Student: The target is a bacterial DUF5615 domain-containing protein.

Target sequence: MKILFDEDVPWKLFRWFPHHDVQSVVGREWGGVKNGALLQLIEQEGFDVFLTGDKNMSDQQRLSGRPFAVLVLSAINWPVIRPHVSKRVAAIESSGPGTVTVVECGEFQKRRR

Starting antibody Fv: VH: EVQLQQSGPELVKPGASVKMSCKASGYISDDVYYHWVKQKPGQGLEWIGYIYVATDITKYNEKFKGKATLTSDKSSSTAYMELSSLTSEDSAVYYCAREYLDRYWGQGTLVTVSA VL: DIVMTQSPATLSVTPGDRVSLSCRASQSIGISLHWYRQKSHESPRLLIKYANILISGIPSRFSGSGSGSDFTLSINSVEPEDVGVYYCQNTYKSLVTFGSGTKLEIK

Predicted structure:
């Protein structure tokens, strides 16, 4: 798959996707491109997955029908997200076009009895 | 501030090869693209290709496949281009340009192919 | 192959003039169009990325417009330091092509 990391995604994460083509908004110089135009570039350049920490990207209605999936990370701090890397890999590999998925990583979870 | 320092001018004979370098200074990341661009005297800009340092993936203008070879060395923050089987048509200034946050250009490397 | 056609080839102006430089793609390239200026004996310098995003440090008299196949670089009030050759650059689908350039001169 061809995967794009948003600016706020820790670049260190790319090493967990050795069999995928991982690129970033930073490496592409897409900084300053507004969200509507960013989505157009993602589609134009043939990405399958867009990984972001921007919770505003969780609007399924805006993203429905696009040929790529959006995964929204619940946290972006590397120490917080590192223990959950296997979940992100699985979510990306199971994602489908036009879907928006929030990937929970590093939230403080209350104990339940 | 990032600066790109390219290697010095080259005077070479037809049929030879030349390898030039493009060294980045400042903050270093492997999430970078190095593009190479040819400009013959008094002419326009011609894209040769790029290398993505994180993966060593390259993409070439079809015209330069077999002519140019792009490599990089992460430990020295240096990108390289080798031109093979040189002819007078290869006499030009060659620029490197780095894509990372902003776009930066090197000063150019003059290659002169003379019999 | 996407061909980028720039017009005019040469533009001679008086300081203070408003100018427009045209770049046309042979097929739609969305917003994947960028503008450079190259002064004599210098490396190219990026002015505008993605049709209309002004690069930091470039004067506000520069602006870009267009999408699809027709693009324009505008200089609201030309200054003497604006002389040089202006290139448009296509990066659609990660393949790069440059236009032939427009030379801007002061009368």
């Amino acid at each position: 798959m061809k995967i794009l990391f948003d600016e706020d995604v820790p670049w260190k994460l790319f090493r967990w996707f050795p069999h995928h083509d991982v690129q970033s908004v930073v490496g592409r110089e897409w900084g300053g491109v507004k969200n509507g135009a960013l989505l157009q570039l993602i589609e134009q350049e043939g990405f399958d997955v867009f990984l972001t920490g921007d919770k505003n990207m969780s609007d399924q209605q805006r993203l429905s029908g696009r040929p790529f999936a959006v995964l929204v990370l619940s946290a972006i701090n590397w120490p917080v997200i590192r223990p959950h890397v296997s979940k992100r890999v699985a979510a990306i590999e199971s994602s489908g076009p036009g879907t928006v998925t929030v990937v929970e990583c590093g939230e403080f979870q209350k104990r339940r009895r | 501030e990032v600066q790109l320092q390219q290697s010095g001018p080259e005077l070479v004979k037809p049929g030879a090869s030349v390898k030039m370098s493009c060294k980045a200074s400042g903050y270093i990341s492997d999430d970078v693209y190095y593009h190479w661009v040819k400009q013959k005297p008094g002419q326009g800009l011609e894209w040769i290709g790029y290398i993505y340092v994180a993966t060593d993936i390259t993409k070439y203008n079809e015209k330069f496949k077999g002519k140019a070879t792009l490599t990089s060395d992460k430990s020295s923050s240096t990108a390289y281009m080798e031109l093979s089987s040189l002819t007078s048509e290869d006499s030009a200034v060659y620029y490197c340009a780095r894509e990372y946050l902003d776009r930066y250009w090197g000063q150019g490397t003059l290659v002169t192919v003379s019999a | 192959d996407i061909v980028m056609t720039q017009s005019p080839a040469t533009l001679s102006v008086t300081p203070g003039d408003r100018v427009s430089l045209s770049c046309r793609a042979s097929q739609s390239i969305g917003i994947s169009l960028h503008w450079y200026r190259q002064k004599s004996h210098e490396s190219p310098r990026l002015l505008i990325k993605y049709a209309n995003i002004l690069i930091s440090g470039i004067p506000s008299r520069f602006s870009g417009s267009g999408s699809g196949s027709d693009f324009t670089l505008s200089i609201n009030s030309v200054e003497p330091e604006d002389v040089g050759v202006y290139y448009c650059q296509n990066t659609y689908k990660s393949l790069v092509t440059f236009g032939s350039g427009t030379k801007l001169e002061i009368k």

Tutor: Every structure and binding outcome here is a computed prediction, not a measurement.

Student: Numbering sequentially along the heavy (H:) and light (L:) chains, the first round combines H:Asp30 to Trp, H:Asp31 to Gln, L:Ile29 to Thr and L:Lys93 to Ser. Both aspartates touch target Trp11, and H:Asp31 hydrogen-bonds to target Ser24. L:Ile29 grazes target Gln44, while the L:Lys93 backbone bonds to target Glu45. Is predicted binding unchanged?

Tutor: No, it goes down sharply. No reliable pose emerges, and the four mutations cannot be judged separately. The starting design remains the reference, our best so far.

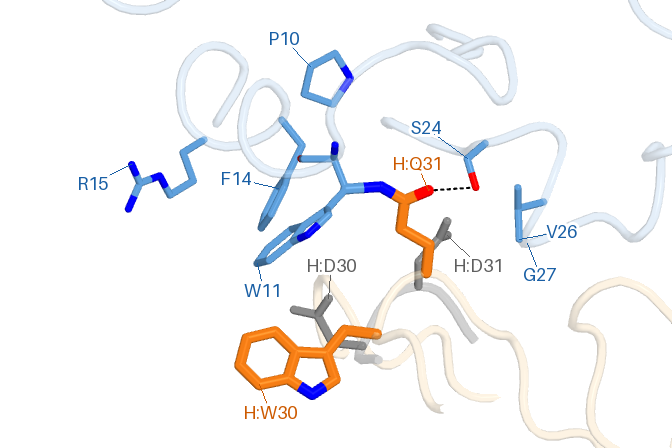
H:Asp30 to Trp and H:Asp31 to Gln near target Trp11 and Ser24, with old side chains gray, new ones orange and target residues blue. Here and below, any dashes link polar atoms that lie close in one sampled model; the text counts only contacts that most of the models share.

Student: L:Ser32, in CDR-L1, hydrogen-bonds to target Gln44. Does L:Ser32 to Arg strengthen or weaken the modelled complex?

Tutor: It weakens it greatly, leaving the docking uncertain. Arginine is probably too long for a spot where serine makes a close polar contact.

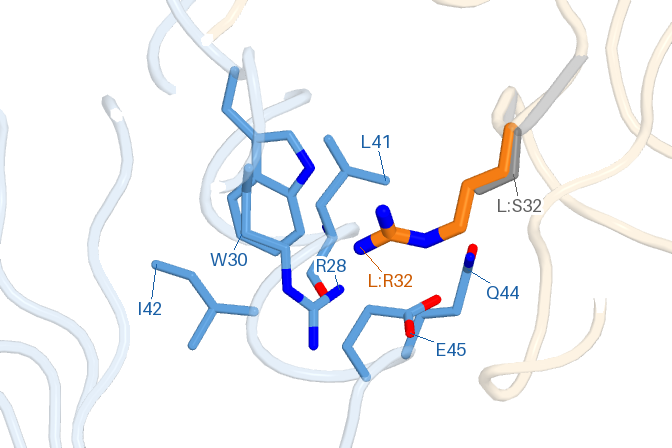
L:Ser32 to Arg, overlaid on the reference pose near target Leu41, Gln44 and Glu45.

Student: Next come H:Ala54 to Phe, L:Ile31 to Arg, L:Ser32 to Thr and L:Ile53 to Tyr. On the target, the alanine brushes Trp11 and Phe14, L:Ile31 rests on Leu41, the serine bonds to Gln44, and L:Ile53 covers Gly32 and Val33. Do they weaken or strengthen predicted binding?

Tutor: They weaken it severely, with no dependable pose. Every replacement is larger, so crowding is plausible, though its source is unclear.

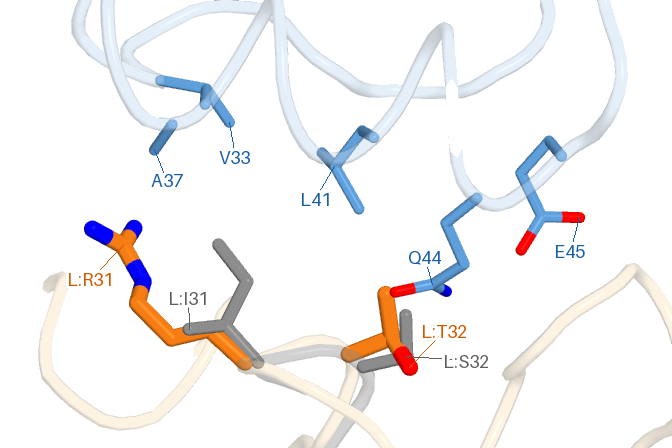
L:Ile31 to Arg and L:Ser32 to Thr, overlaid on the reference pose near target Leu41 and Gln44.

Student: Judge H:Ala54 to Tyr, H:Arg103 to Asn, L:Tyr50 to Val and L:Tyr92 to Thr together. The alanine lies near target Trp11, and the arginine forms a salt bridge with target Glu29. L:Tyr50 bonds to target Trp30 and touches Val33 and Leu41, while L:Tyr92 leans on target Gln44. Does predicted binding drop?

Tutor: Yes, steeply, and the antibody finds no convincing placement. Losing a charge pair and two aromatic contacts could all contribute.

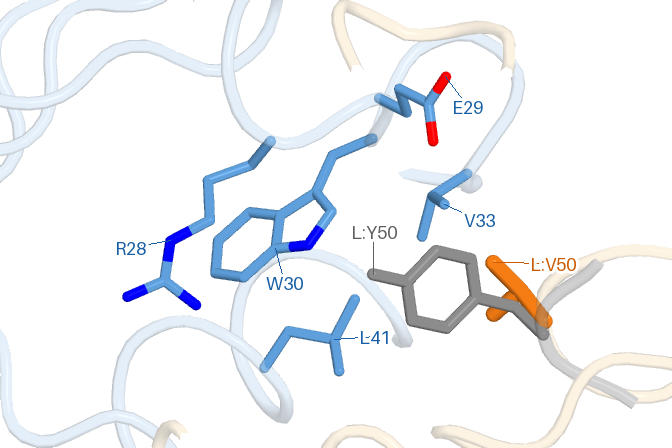
L:Tyr50 to Val, overlaid on the reference pose near target Trp30, Val33 and Leu41.

Student: Does L:Tyr92 to Asp, replacing the CDR-L3 ring against target Gln44, improve predicted recognition?

Tutor: No, recognition worsens greatly, and the pose is unresolved. Aspartate likely cannot replace the ring's broad contact, and it brings negative charge near target Glu45.

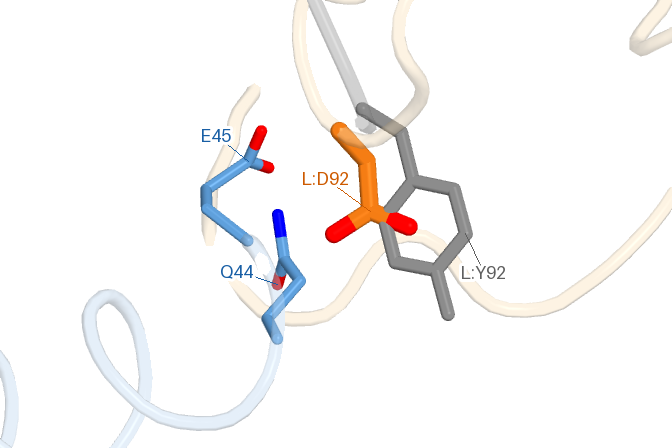
L:Tyr92 to Asp, overlaid on the reference pose beside target Gln44 and Glu45.

Student: L:Tyr92 to Thr, alone, swaps that same ring on target Gln44 for a neutral side chain. Predicted gain, loss or no change?

Tutor: A large loss, again without a trustworthy pose. Charge therefore cannot be the whole story: both small replacements suggest that the tyrosine's packing matters.

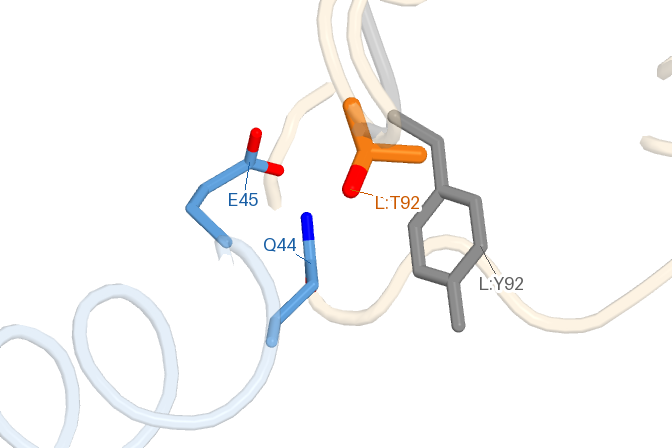
L:Tyr92 to Thr, overlaid on the reference pose beside target Gln44 and Glu45.

Student: H:Asp31, in CDR-H1, lies against target Trp11 and bonds to Ser24. Does H:Asp31 to Met leave predicted binding unchanged?

Tutor: No, it goes up, and this becomes the reference. Methionine gives up the hydrogen bond but stays against Trp11, whose ring probably prefers a nonpolar neighbor to a carboxylate. H:Asp30 now packs there too, H:Tyr52 bonds to the backbone of target Val22, and the H:Tyr100 backbone bonds to target Glu29.

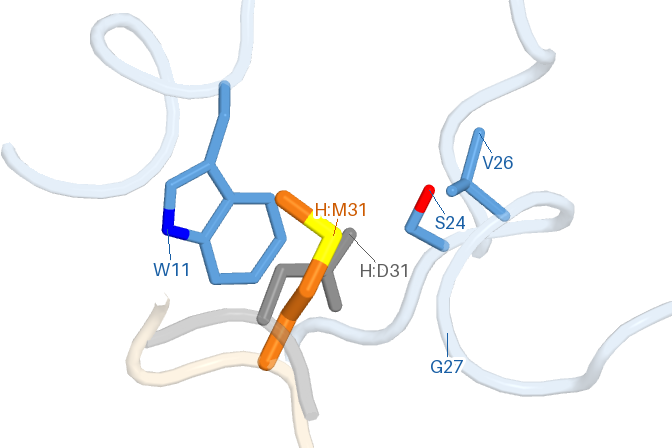
H:Asp31 to Met beside target Trp11, Ser24, Val26 and Gly27.

Student: L:Lys93, in CDR-L3, bonds through its backbone to target Glu45. Does L:Lys93 to Arg strengthen or weaken the predicted complex?

Tutor: It weakens it. Arginine keeps that bond and adds one to the backbone of target Gln44, but H:Tyr33 loses its packing on target Arg28, and H:Glu99 on target Glu29. The local gain may cost fit elsewhere.

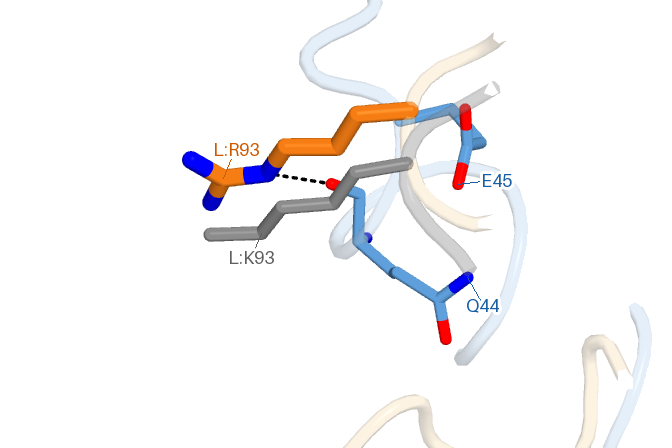
L:Lys93 to Arg beside target Gln44 and Glu45.

Student: L:Ile29, in CDR-L1, only skims target Gln44. Does L:Ile29 to Lys weaken or strengthen expected binding?

Tutor: It weakens it drastically, and no pose is credible. So faint a contact doesn't explain that. The isoleucine may support the loop from within, where a charge would be unwelcome.

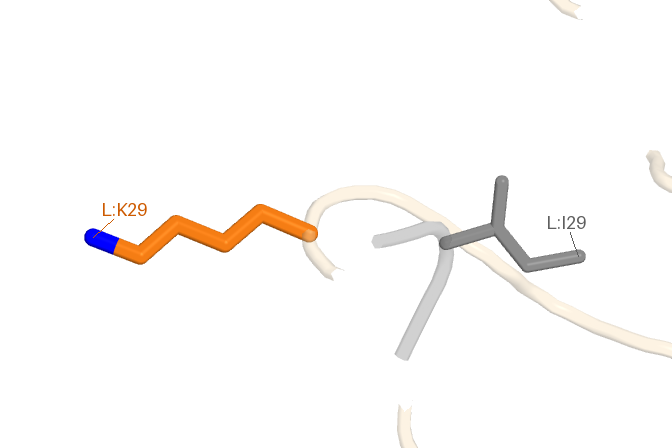
L:Ile29 to Lys, overlaid on the reference pose, with no target residue close enough to show.

Student: Judge H:Asp30 to Thr, H:Tyr33 to Trp, L:Lys93 to Arg and L:Ser94 to Asp together. On the target, the aspartate bonds to Trp11, the tyrosine bonds to Gln23 and touches Arg28, the lysine backbone holds Glu45, and the serine bonds to Arg28 and Glu45. Does predicted binding drop?

Tutor: No, it climbs, and all four enter the reference. H:Thr30 keeps the Trp11 bond, H:Trp33 lies over target Gln23 and Gly27, and L:Arg93 adds its bond to the Gln44 backbone. L:Asp94 forms salt bridges with target Lys2 and Arg28, perhaps outweighing its closeness to the like-charged Glu45. Contacts in CDR-H3 also shift. No single mutation can take the credit, and L:Arg93 was unfavorable alone.

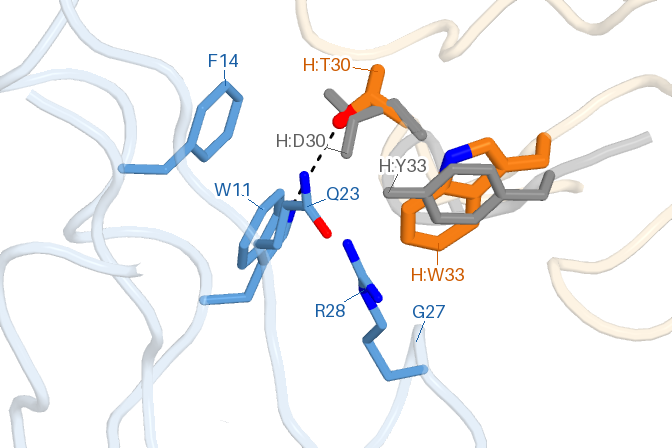
H:Tyr33 to Trp and H:Asp30 to Thr near target Trp11, Gln23 and Gly27.

Student: Now take L:Ile31 to Val, L:Ser32 to Lys, L:Tyr50 to Leu and L:Tyr92 to Phe. On the target, the isoleucine touches Leu41, the serine and L:Tyr92 meet Gln44, and L:Tyr50 bonds to Trp30 and the Arg28 backbone while covering Val33. Does predicted recognition improve?

Tutor: No, it becomes far worse, with no secure pose. Leucine cannot make the tyrosine's side-chain hydrogen bonds, and lysine may crowd the serine's spot, but neither mutation is isolated.

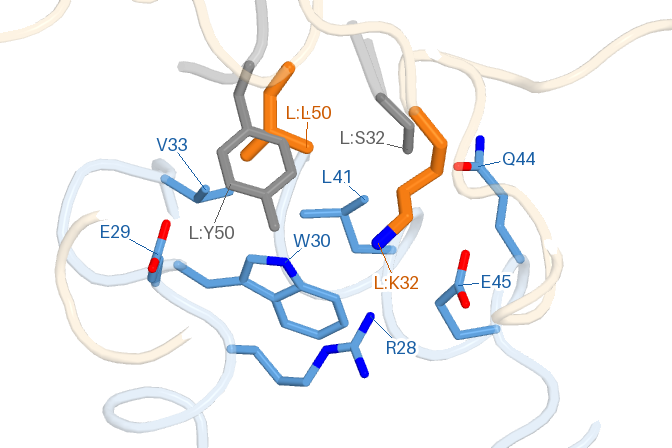
L:Tyr50 to Leu and L:Ser32 to Lys near target Trp30, Val33 and Gln44.

Student: H:Glu99, in CDR-H3, just reaches target Glu29. Predicted gain, loss or no change from H:Glu99 to Phe?

Tutor: A loss, despite removing an acid near another acid. Phenylalanine makes no lasting target contact. H:Tyr100 gains packing on Glu29, but H:Thr30, H:Met31 and H:Leu101 lose contacts with target Trp11, Gly27 and Glu29, respectively. The ring may unsettle the surrounding loops.

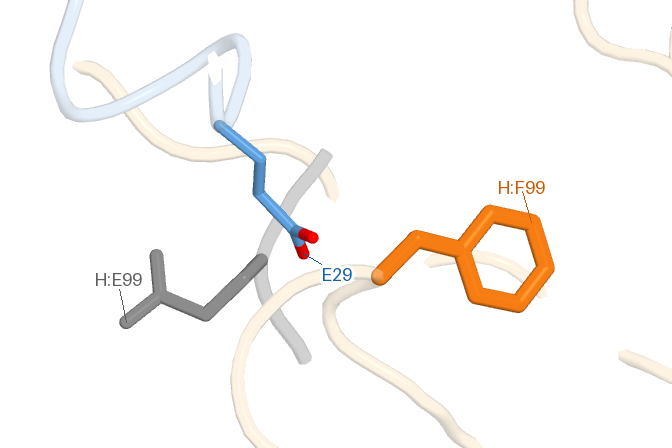
H:Glu99 to Phe near target Glu29, with the old binder overlaid on the new pose.

Student: H:Ser29, in CDR-H1, has no persistent target contact. Does H:Ser29 to Pro leave predicted binding unchanged?

Tutor: No, it goes down. Proline makes no stable contact either. CDR-L1 gains contacts with target Gln40, Gln44 and Glu45, while the heavy chain loses packing on target Asp21, Arg28 and Glu29. Proline's constrained backbone may shift how the antibody sits.

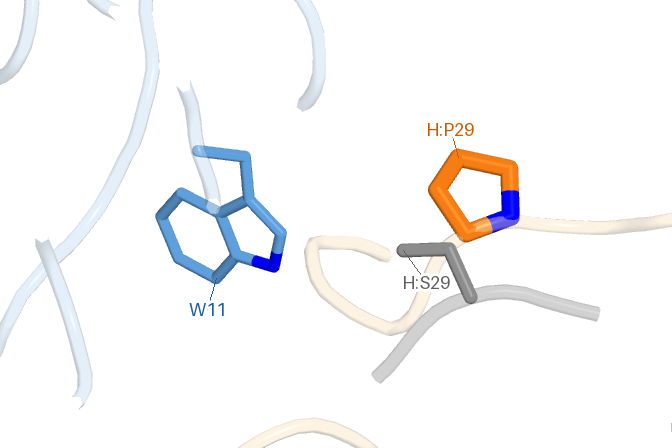
H:Ser29 to Pro near target Trp11.

Student: Consider H:Tyr52 to Pro, H:Glu99 to Phe, H:Tyr100 to Val and L:Arg93 to Ser. On the target, H:Tyr52 holds the Val22 backbone and Gln23, H:Glu99 grazes Glu29, H:Tyr100 bonds to and lies along Arg28, and L:Arg93 bonds to Gln44 and Glu45. Do they strengthen or weaken the modelled complex?

Tutor: They weaken it greatly. H:Phe99 now touches target Gly27 and Glu29, but neither tyrosine replacement maintains contact, and L:Ser93 keeps only the Glu45 bond. Losing both tyrosines is a plausible cause, though the effects are entangled.

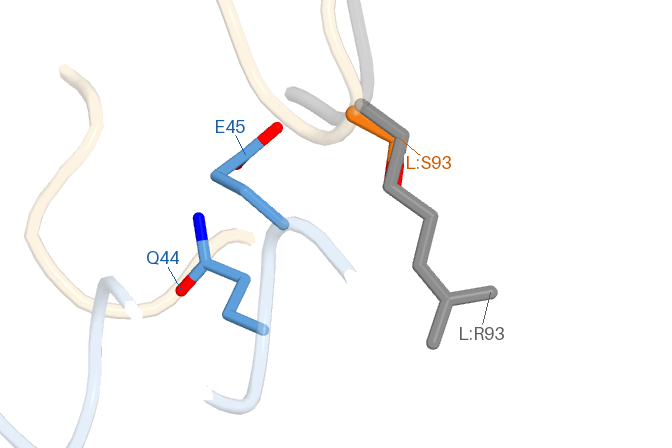
L:Arg93 to Ser beside target Gln44 and Glu45.

Student: H:Met31 nestles against target Trp11, Ser24 and Gly27. Does H:Met31 to Trp weaken or strengthen predicted binding?

Tutor: Neither; it is about steady, so methionine stays. Tryptophan also reaches target Phe5, Phe14, Val22 and Gln23, while H:Thr30 trades its Trp11 hydrogen bond for packing. The site seems to accept either nonpolar side chain without rewarding extra bulk.

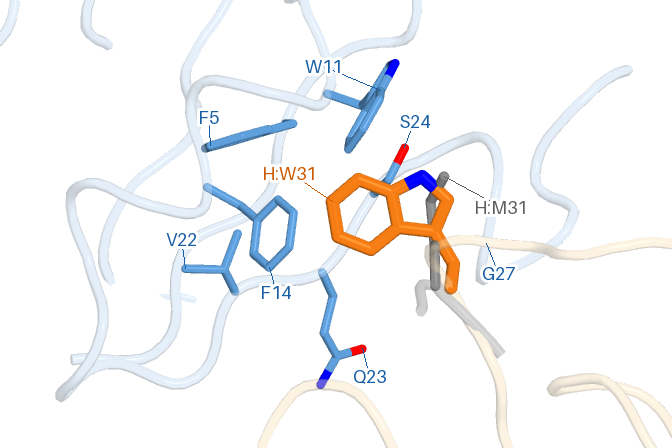
H:Met31 to Trp among target Phe5, Trp11, Phe14 and Val22.

Student: Judge H:Asp102 to Met, at a CDR-H3 position without regular target contact. Does predicted binding drop?

Tutor: No, it climbs, making this the reference. Methionine has no consistent target contact either. H:Ala54 settles against target Trp11 and the L:Ile29 backbone bonds to target Gln44, while H:Leu101 loses a backbone bond to target Glu29. The effect looks indirect, perhaps through loop shape or reduced negative charge.

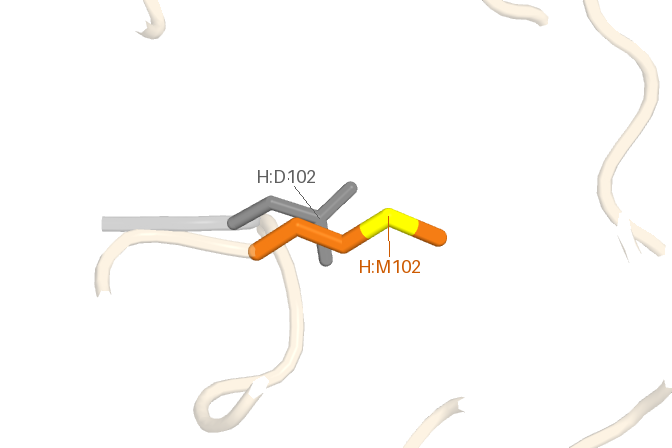
H:Asp102 to Met, with no target residue close enough to show.

Student: L:Ile31, in CDR-L1, rests on target Leu41. Does L:Ile31 to Thr improve predicted recognition?

Tutor: No, it is essentially unaffected, so isoleucine stays. Threonine only brushes target Leu41 and Gln44. L:Arg93 picks up target Gly46 and L:Ile53 loses target Gly32. Close packing on Leu41 seems dispensable here.

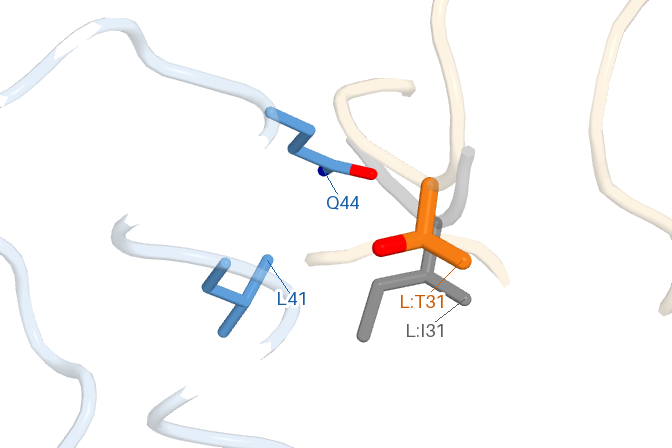
L:Ile31 to Thr near target Leu41 and Gln44.

Student: Which design comes out best overall?

Tutor: The one carrying H:Asp30 to Thr, H:Asp31 to Met, H:Tyr33 to Trp, H:Asp102 to Met, L:Lys93 to Arg and L:Ser94 to Asp. Its predicted binding is far better than the start's, with a confidently modelled interface.

Final design: VH: EVQLQQSGPELVKPGASVKMSCKASGYISTMVWYHWVKQKPGQGLEWIGYIYVATDITKYNEKFKGKATLTSDKSSSTAYMELSSLTSEDSAVYYCAREYLMRYWGQGTLVTVSA VL: DIVMTQSPATLSVTPGDRVSLSCRASQSIGISLHWYRQKSHESPRLLIKYANILISGIPSRFSGSGSGSDFTLSINSVEPEDVGVYYCQNTYRDLVTFGSGTKLEIK

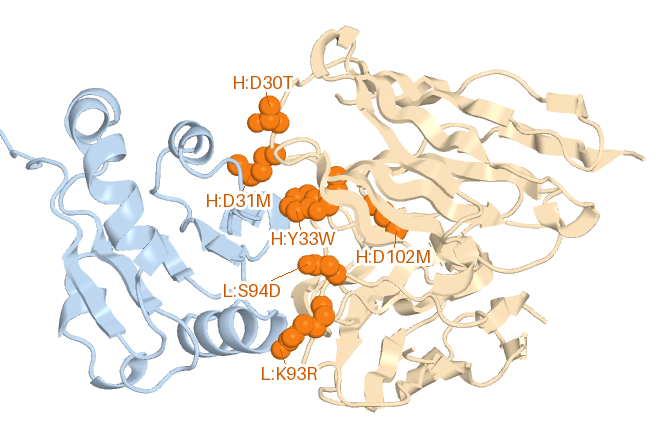
The whole final complex, with the target pale blue, the binder pale orange and side chains differing from the start as orange spheres.

Student: What does this target want from a binder?

Tutor: The predictions favor methionine or tryptophan at H:31 against target Trp11, and methionine over aspartate at H:102. They favor keeping small, polar L:Ser32 and broad L:Tyr92 at target Gln44.

With evidence only from combined mutations, they also favor aromatics at H:33 and H:52 around target Gln23, H:Tyr100 along target Arg28, and L:Tyr50 against target Trp30 and Val33. The same caution applies to the hydrogen bonds from H:Thr30 and L:Arg93, and to two charge pairings: H:Arg103 with target Glu29, and L:Asp94 with target Lys2 and Arg28.

They argue against long basic side chains at L:29 or L:32, small ones at L:92, proline at H:29 and phenylalanine at H:99. Even positions that hardly touch the target can change predicted binding, and extra contacts alone do not assure a gain.